The target was the FAD synthase middle domain-containing protein from bacteria.

Its sequence: MYIFPGVPEIFRQKFDAIKERFREQPYHLRSVFVRIGEGTLADFLNDLLKNYPLLLLGSYPEFSNPDYKVKVTLESKDGGYLERALTELVARLPRDAVVRIE

The starting nanobody, numbered sequentially along the chain rather than by an antibody scheme: QVQLQESGGGLVQPGGSLRLSCAASGSNVRIYGMGWYRQVPGKERELVATIDDAGGPIFADSARGRFTISRGNAKNTVYLQMNNLKPEDTAVYYCWSLSYDDRYRITWGQGTQVTVSS

The predicted pose of the binder on its target:
């Protein structure tokens, strides 16, 4: 781990080198399109975050597309971590909830 | 695509054991997870256990402590060891996989009947 002195207060100025190293690591993104509503989905997503607390997770309702109700996004700089989180989410969702994965 | 072939179902007395096997086949396919679901007639198919490509298992509460899931060395076969079986475990057991070739795919096996009866 690469840390500048006084990390919280000087992070902005002293961390340019750290930010460049993190900028060279792409975020990986996967999208899961589901036909169940946000109310039903929320428990699954909360449970997923318990096992994958570093996961960046988004939930985006779709009002104008008849094919799916919610787009779930999973993001991480660690590709293997992301793929394991994706696998767990898909495994736990109800049988016919997933429309597609991108 | 992947194709799944299940085996190991059957009739067993309460307290008995069964081992289910599922073999995956396909070319140019990466398998991210495999596992087992079960379905009682008239009810929704439910998770029993899955295992990812790093060997991380997930169990439903009903299976925890009684069932073990594992993958073969080549990671194309999944095994479900079911111990201390109860009548409520009676169901059709379906193999499941999450895989990728040119897209992510969810694939189901044909199912194998497990019956726990005196």
């Amino acid at each position: 781990m690469y840390i500048f002195p006084g990390v919280p207060e000087i992070f902005r100025q002293k961390f340019d080198a750290i930010k460049e190293r993190f900028r060279e690591q792409p975020y990986h993104l996967r999208s899961v399109f589901v036909r169940i509503g946000e109310g039903t989905l929320a428990d699954f997503l909360n449970d997923l975050l318990k096992n994958y607390p570093l996961l960046l997770l988004g939930s985006y309702p779709e009002f104008s597309n008849p094919d799916y109700k919610v787009k779930v996004t999973l993001e991480s700089k660690d590709g293997g971590y992301l793929e394991r989180a994706l696998t767990e989410l898909v495994a736990r969702l109800p049988r016919d909830a997933v429309v597609r994965i991108e | 695509q992947v194709q799944l072939q299940e085996s190991g179902g059957g009739l067993v007395q309460p307290g008995g054991s069964l081992r289910l096997s599922c073999a995956a086949s396909g070319s140019n396919v990466r398998i991210y997870g495999m596992g087992w679901y079960r379905q009682v007639p008239g009810k929704e198919r439910e998770l029993v256990a899955t295992i990812d490509d790093a060997g991380g298992p997930i169990f439903a509460d009903s299976a925890r402590g009684r069932f073990t899931i594992s993958r073969g060395n080549a990671k194309n076969t999944v095994y479900l060891q079911m111990n201390n079986l109860k009548p409520e475990d009676t169901a059709v057991y379906y193999c499941w996989s999450l895989s990728y070739d040119d897209r992510y795919r969810i694939t189901w096996g044909q199912g194998t009947q497990v019956t726990v009866s005196s």

Every structure and binding effect here was predicted by computer, and none was measured at the bench.

The first round made two substitutions in the nanobody's CDR1, Y32S and G33Y, and predicted affinity fell sharply. Y32 had rested against the target's E83, while G33 grazed its T87. The variant could not be placed reliably, so we can only suspect lost packing, crowding by the new tyrosine, or both.

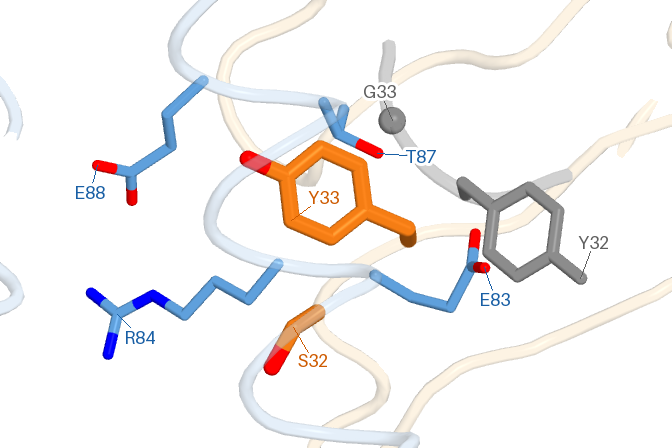
Y32S and G33Y near target E83, R84, T87 and E88, with old side chains gray, new ones orange and target residues blue. Each close-up shows one of several predicted models, with close polar atoms joined by dashes; the text counts only contacts that most of the models share.

Back on the starting design, I106Q in CDR3 was expected to hurt badly. The isoleucine had packed against the target's V90 and V98, and with polar glutamine no dependable pose emerged. The starting design apparently relied on that hydrophobic contact.

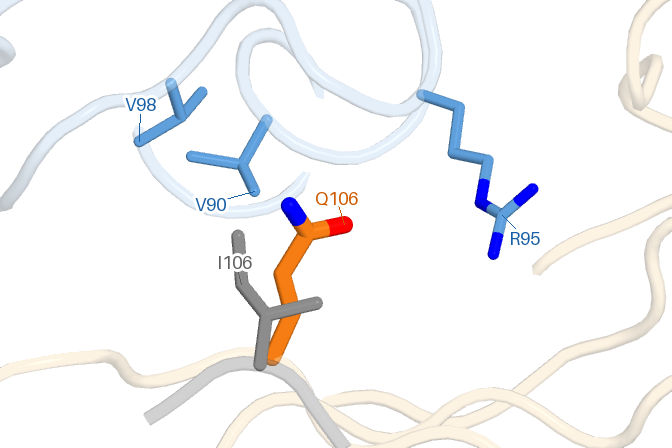
I106Q, laid onto the earlier design's pose, with target V90, R95 and V98.

What about I106V? It too scored far below the start, with no trustworthy pose. Valine is hydrophobic but one carbon smaller, which suggested that reach toward the two target valines also mattered in this design.

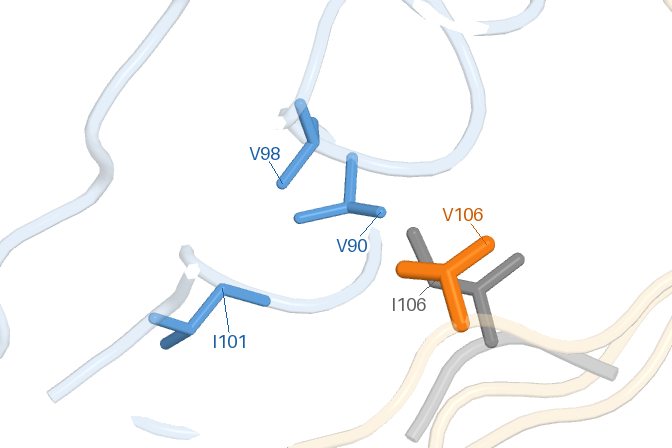
I106V beside target V90, V98 and I101.

Round four paired G56K in CDR2 with D102R in CDR3, and the modelled interaction got stronger. Neither position had held a steady contact. Now K56 brushed the target's N51 and Y52, while R102 still had no partner. The added positive charge may have suited an acidic stretch of the target, but such light contacts explained little, and neither substitution was isolated. Both were carried forward.

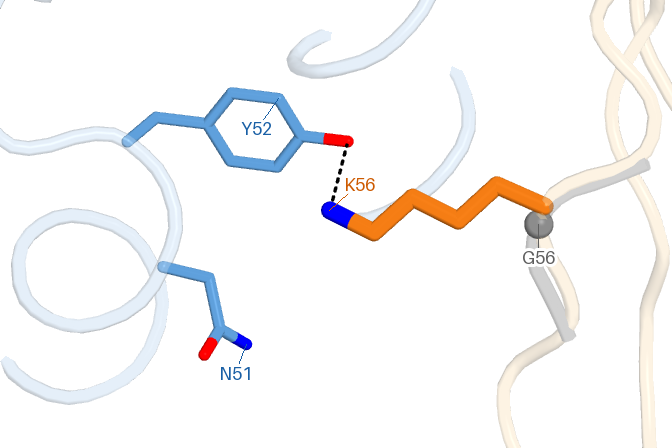
G56K with target N51 and Y52.

On that background came Y32L, and predicted affinity rose. Leucine lay against the target's E83, as tyrosine had, and nearby in CDR1 the binder's R30 gained a salt bridge to that same glutamate. Perhaps the smaller side chain let the charges approach each other. This became the best design so far.

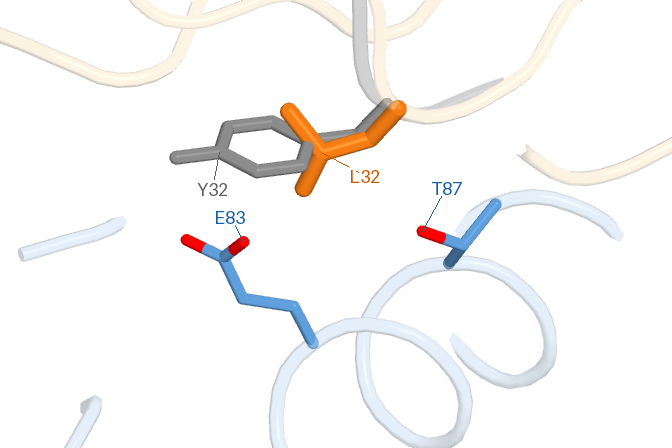
Y32L next to target E83 and T87.

Round six returned to I106Q, and predicted binding was about unchanged. Glutamine held on to the target's V90 but lost V98, while the binder's framework Y37 gained packing against target A91. Notice how the background changed the answer: the improved design could plausibly spare a contact that the start had needed. Isoleucine stayed.

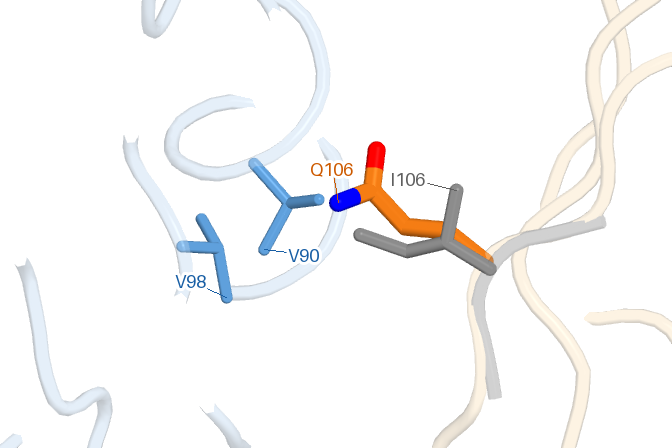
I106Q with target V90 and V98.

Next, G33E, I58R and Y104G, one in each CDR, were together predicted to diminish binding greatly. No reliable pose remained. G33 had sat close to the target's T87, and I58 against its E88. Y104 had hydrogen-bonded to the target's R30 and E83 and packed against both, as well as L86 and I101. Losing that ring was a likely cost, though the two new charges could have shared the blame.

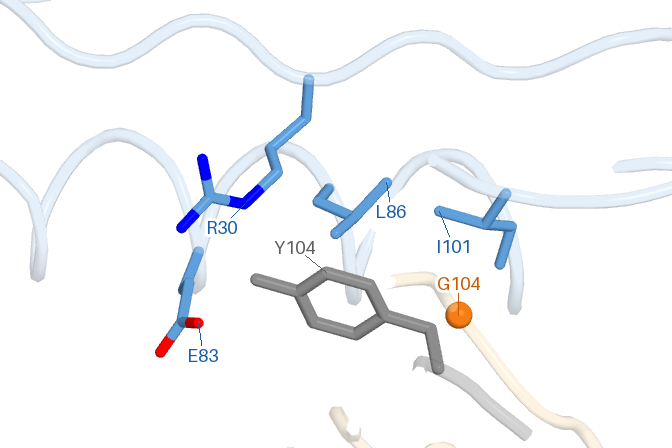
Y104G, laid onto the earlier design's pose, with target R30, E83, L86 and I101.

N28G in CDR1 and D101G in CDR3 left the modelled interaction much as it was. Neither position touched the target consistently, before or after, so there was presumably little to lose. The pair was not kept.

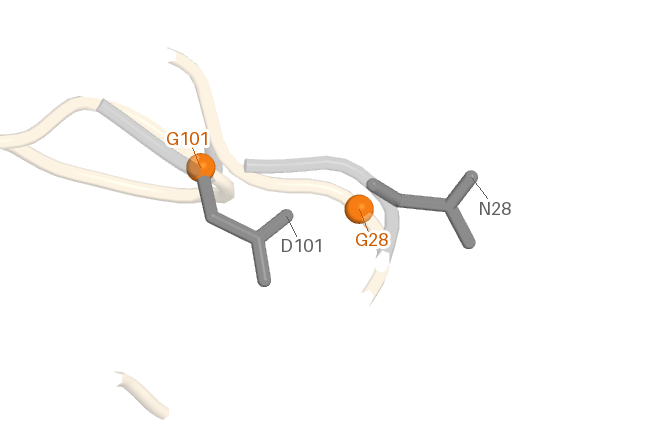
N28G and D101G, with no target residue close enough to draw.

Round nine tried Y104L alone, which scored below the best design so far. Leucine still packed against the target's R30, L86 and I101, but it lost both hydrogen bonds and the contact with E83. Binder I106 picked up target I101, yet like charges also drew close: binder R30 to target R30, and binder D53 to target E83. This partly polar site seemed to favor tyrosine's combination of ring and hydroxyl.

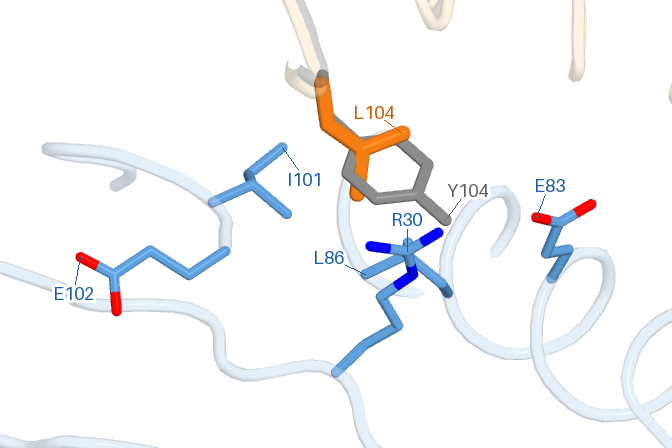
Y104L among target R30, E83, L86, I101 and E102.

One position earlier in CDR3, R103G made no real difference to predicted affinity. Neither arginine nor glycine had a lasting contact with the target, and the arginine was retained.

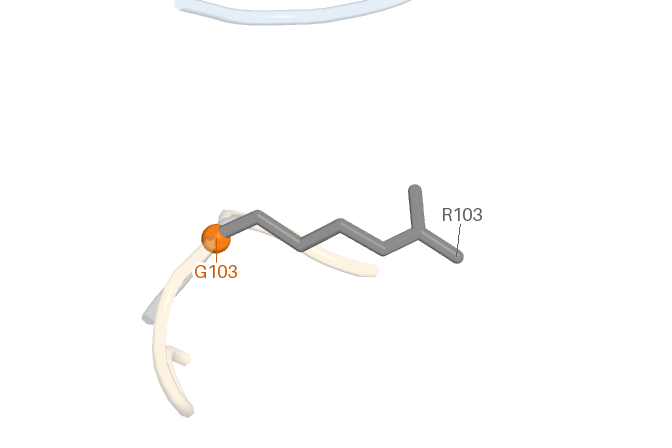
R103G, with no target residue near enough to show.

With W96F, at the base of CDR3, the modelled interaction got much weaker. Phenylalanine met the same target residues as tryptophan, V90 and A91, although its smaller ring may have covered them less fully. The variant also lost a salt bridge that the binder's K56 had by then formed with target E88. Tryptophan stayed.

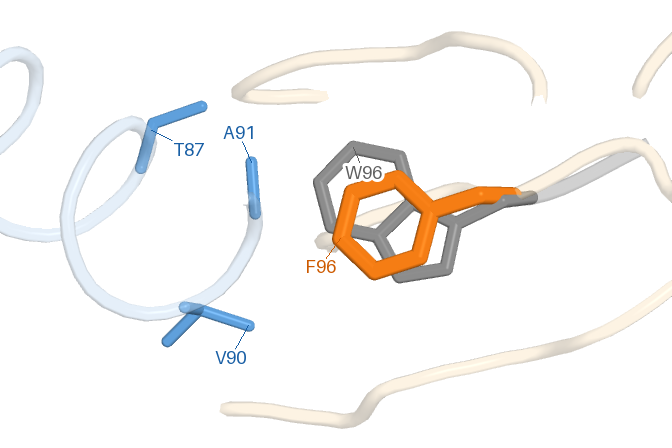
W96F against target T87, V90 and A91.

Round twelve combined the reversion K56G with I106V, and was expected to hurt. Glycine gave up the salt bridge to the target's E88, and valine only skimmed V90, where isoleucine had reached both V90 and V98. The binder's Y104 also stopped packing against target E83. Either substitution could have accounted for the decline.

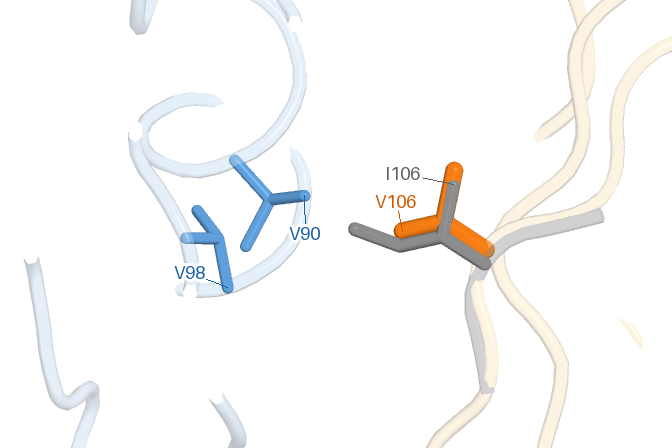
I106V beside target V90 and V98.

Then N28G came by itself and scored about level with the best design so far. Once again this CDR1 position made no steady contact with either residue in place, and the substitution was set aside.

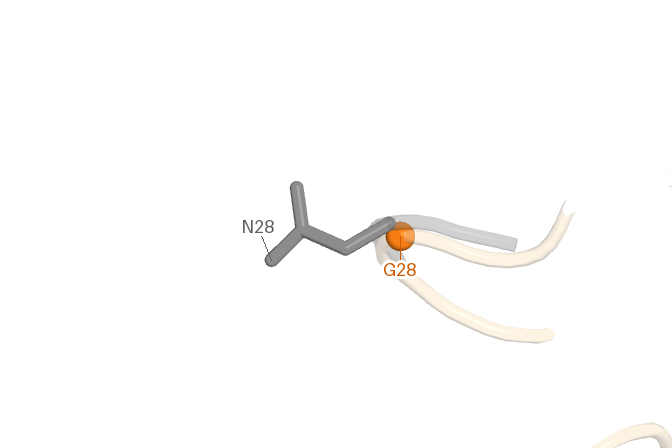
N28G, with no target residue within drawing distance.

In round fourteen, G33D sent predicted affinity steeply down. Glycine had only just touched the target's T87, and the aspartate variant had no credible pose. Tyrosine, glutamate and aspartate here had now all accompanied large losses, though only aspartate was tested alone. A shortage of room against the target helix would fit all three.

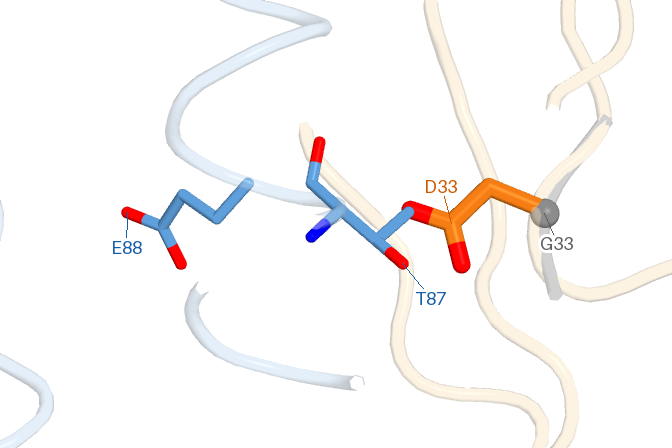
G33D, laid onto the earlier design's pose, with target T87 and E88.

Three CDR3 substitutions followed, L98F, D101G and I106Q, and together they were predicted to boost binding. L98 had leaned only on the target's T87, whereas F98 spread across L86, T87, V90 and I101. Position 101 of the binder remained out of contact, and Q106 kept target V90 while losing V98. An aromatic ring on that largely hydrophobic patch was the likeliest explanation, since the other two had appeared in neutral rounds, but L98F was never tried alone. All three were carried forward.

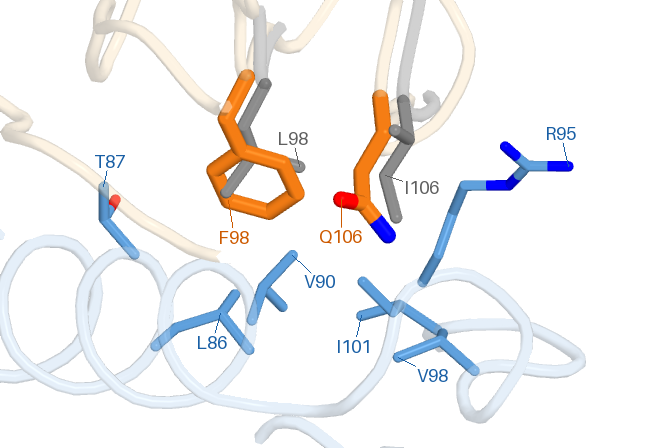
L98F and I106Q with target L86, T87, V90, R95, V98 and I101.

On this new background, I58L in CDR2 left predicted binding essentially the same. Leucine preserved the packing against the target's E88 and added R92. The extra contact brought no evident benefit, so isoleucine remained.

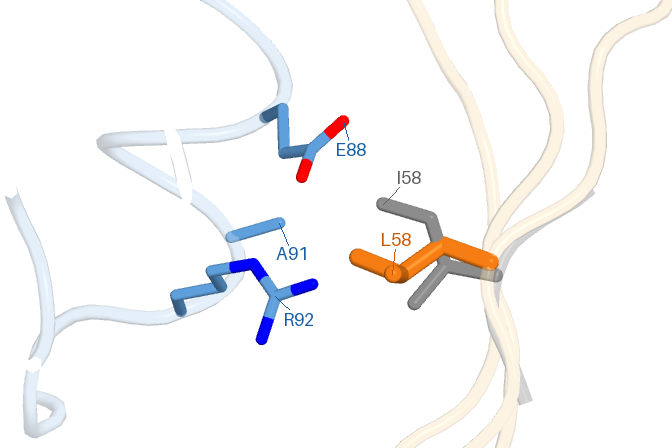
I58L near target E88, A91 and R92.

Round seventeen brought L32Y, D52N and K56N, and the modelled interaction weakened greatly. L32 had packed against the target's E83 and D52 against its R84, while K56 by now only brushed N51, Y52 and E88. Afterward the nanobody sat differently, none of the three held a steady contact, and binder R30 lost its salt bridge to target E83. Removing the charges from two CDR2 residues may have helped dislodge it, but the effects could not be separated.

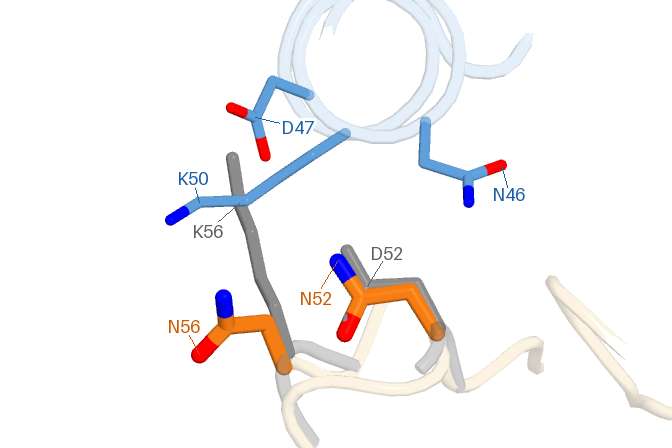
D52N and K56N, with the old binder laid onto the new pose, near target N46, D47 and K50.

R30K in the binder's CDR1, together with T50R in CDR2, scored far below the best design so far. Lysine maintained the salt bridge to the target's E83. T50 had scarcely reached target A91, and R50 pressed against both E88 and A91, yet the binder's L32 and Y104 each lost their packing on E83. The bulky arginine may have nudged the interface out of position, or the lysine may have rearranged CDR1. Neither was kept.

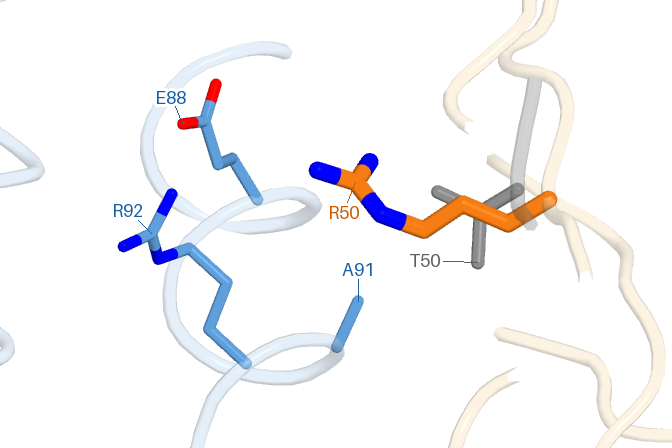
T50R with target E88, A91 and R92.

So the best design overall came from round fifteen. It carried Y32L, G56K, L98F, D101G, D102R and I106Q, its interface was modelled with confidence, and its predicted binding was far better than at the start.

Its sequence: QVQLQESGGGLVQPGGSLRLSCAASGSNVRILGMGWYRQVPGKERELVATIDDAGKPIFADSARGRFTISRGNAKNTVYLQMNNLKPEDTAVYYCWSFSYGRRYRQTWGQGTQVTVSS

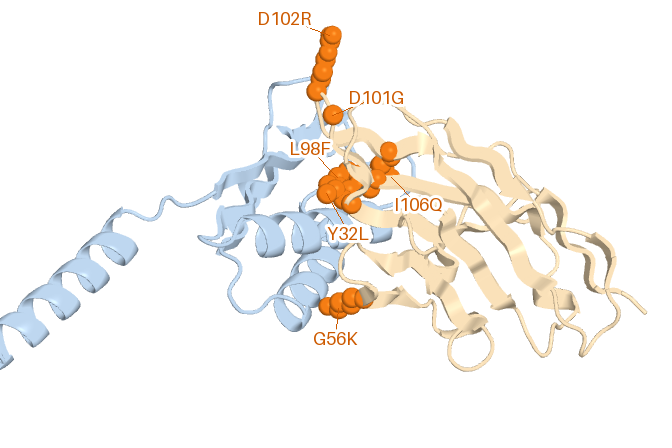
The whole final complex, with the target pale blue, the binder pale orange and side chains that differ from the start as orange spheres.

What, then, did this target want from a binder? The predictions favored aromatic CDR3 side chains along the target's helix from E83 to R92 and the neighboring strands. That meant tryptophan at 96 against A91, phenylalanine at 98 over L86, T87, V90 and I101, and tyrosine at 104, which both packed and hydrogen-bonded to the target's R30 and E83.

Around that core, they favored leucine at binder position 32, with the binder's R30 paired to target E83. The best design also kept D52 against target R84, an aliphatic residue at 58 against E88, and framework Y37 hydrogen-bonded to the backbone of A91. Positive residues at 56 and 102 were expected to help as a pair. Position 106 needed isoleucine at first and accepted glutamine once the rest had improved, while 28, 101 and 103 tolerated glycine.

The predictions argued against replacing the binder's G33 with anything bulky or acidic, shrinking W96 or Y104, or putting valine at 106. They also counseled caution with D52N and T50R, although those were only ever seen alongside other substitutions.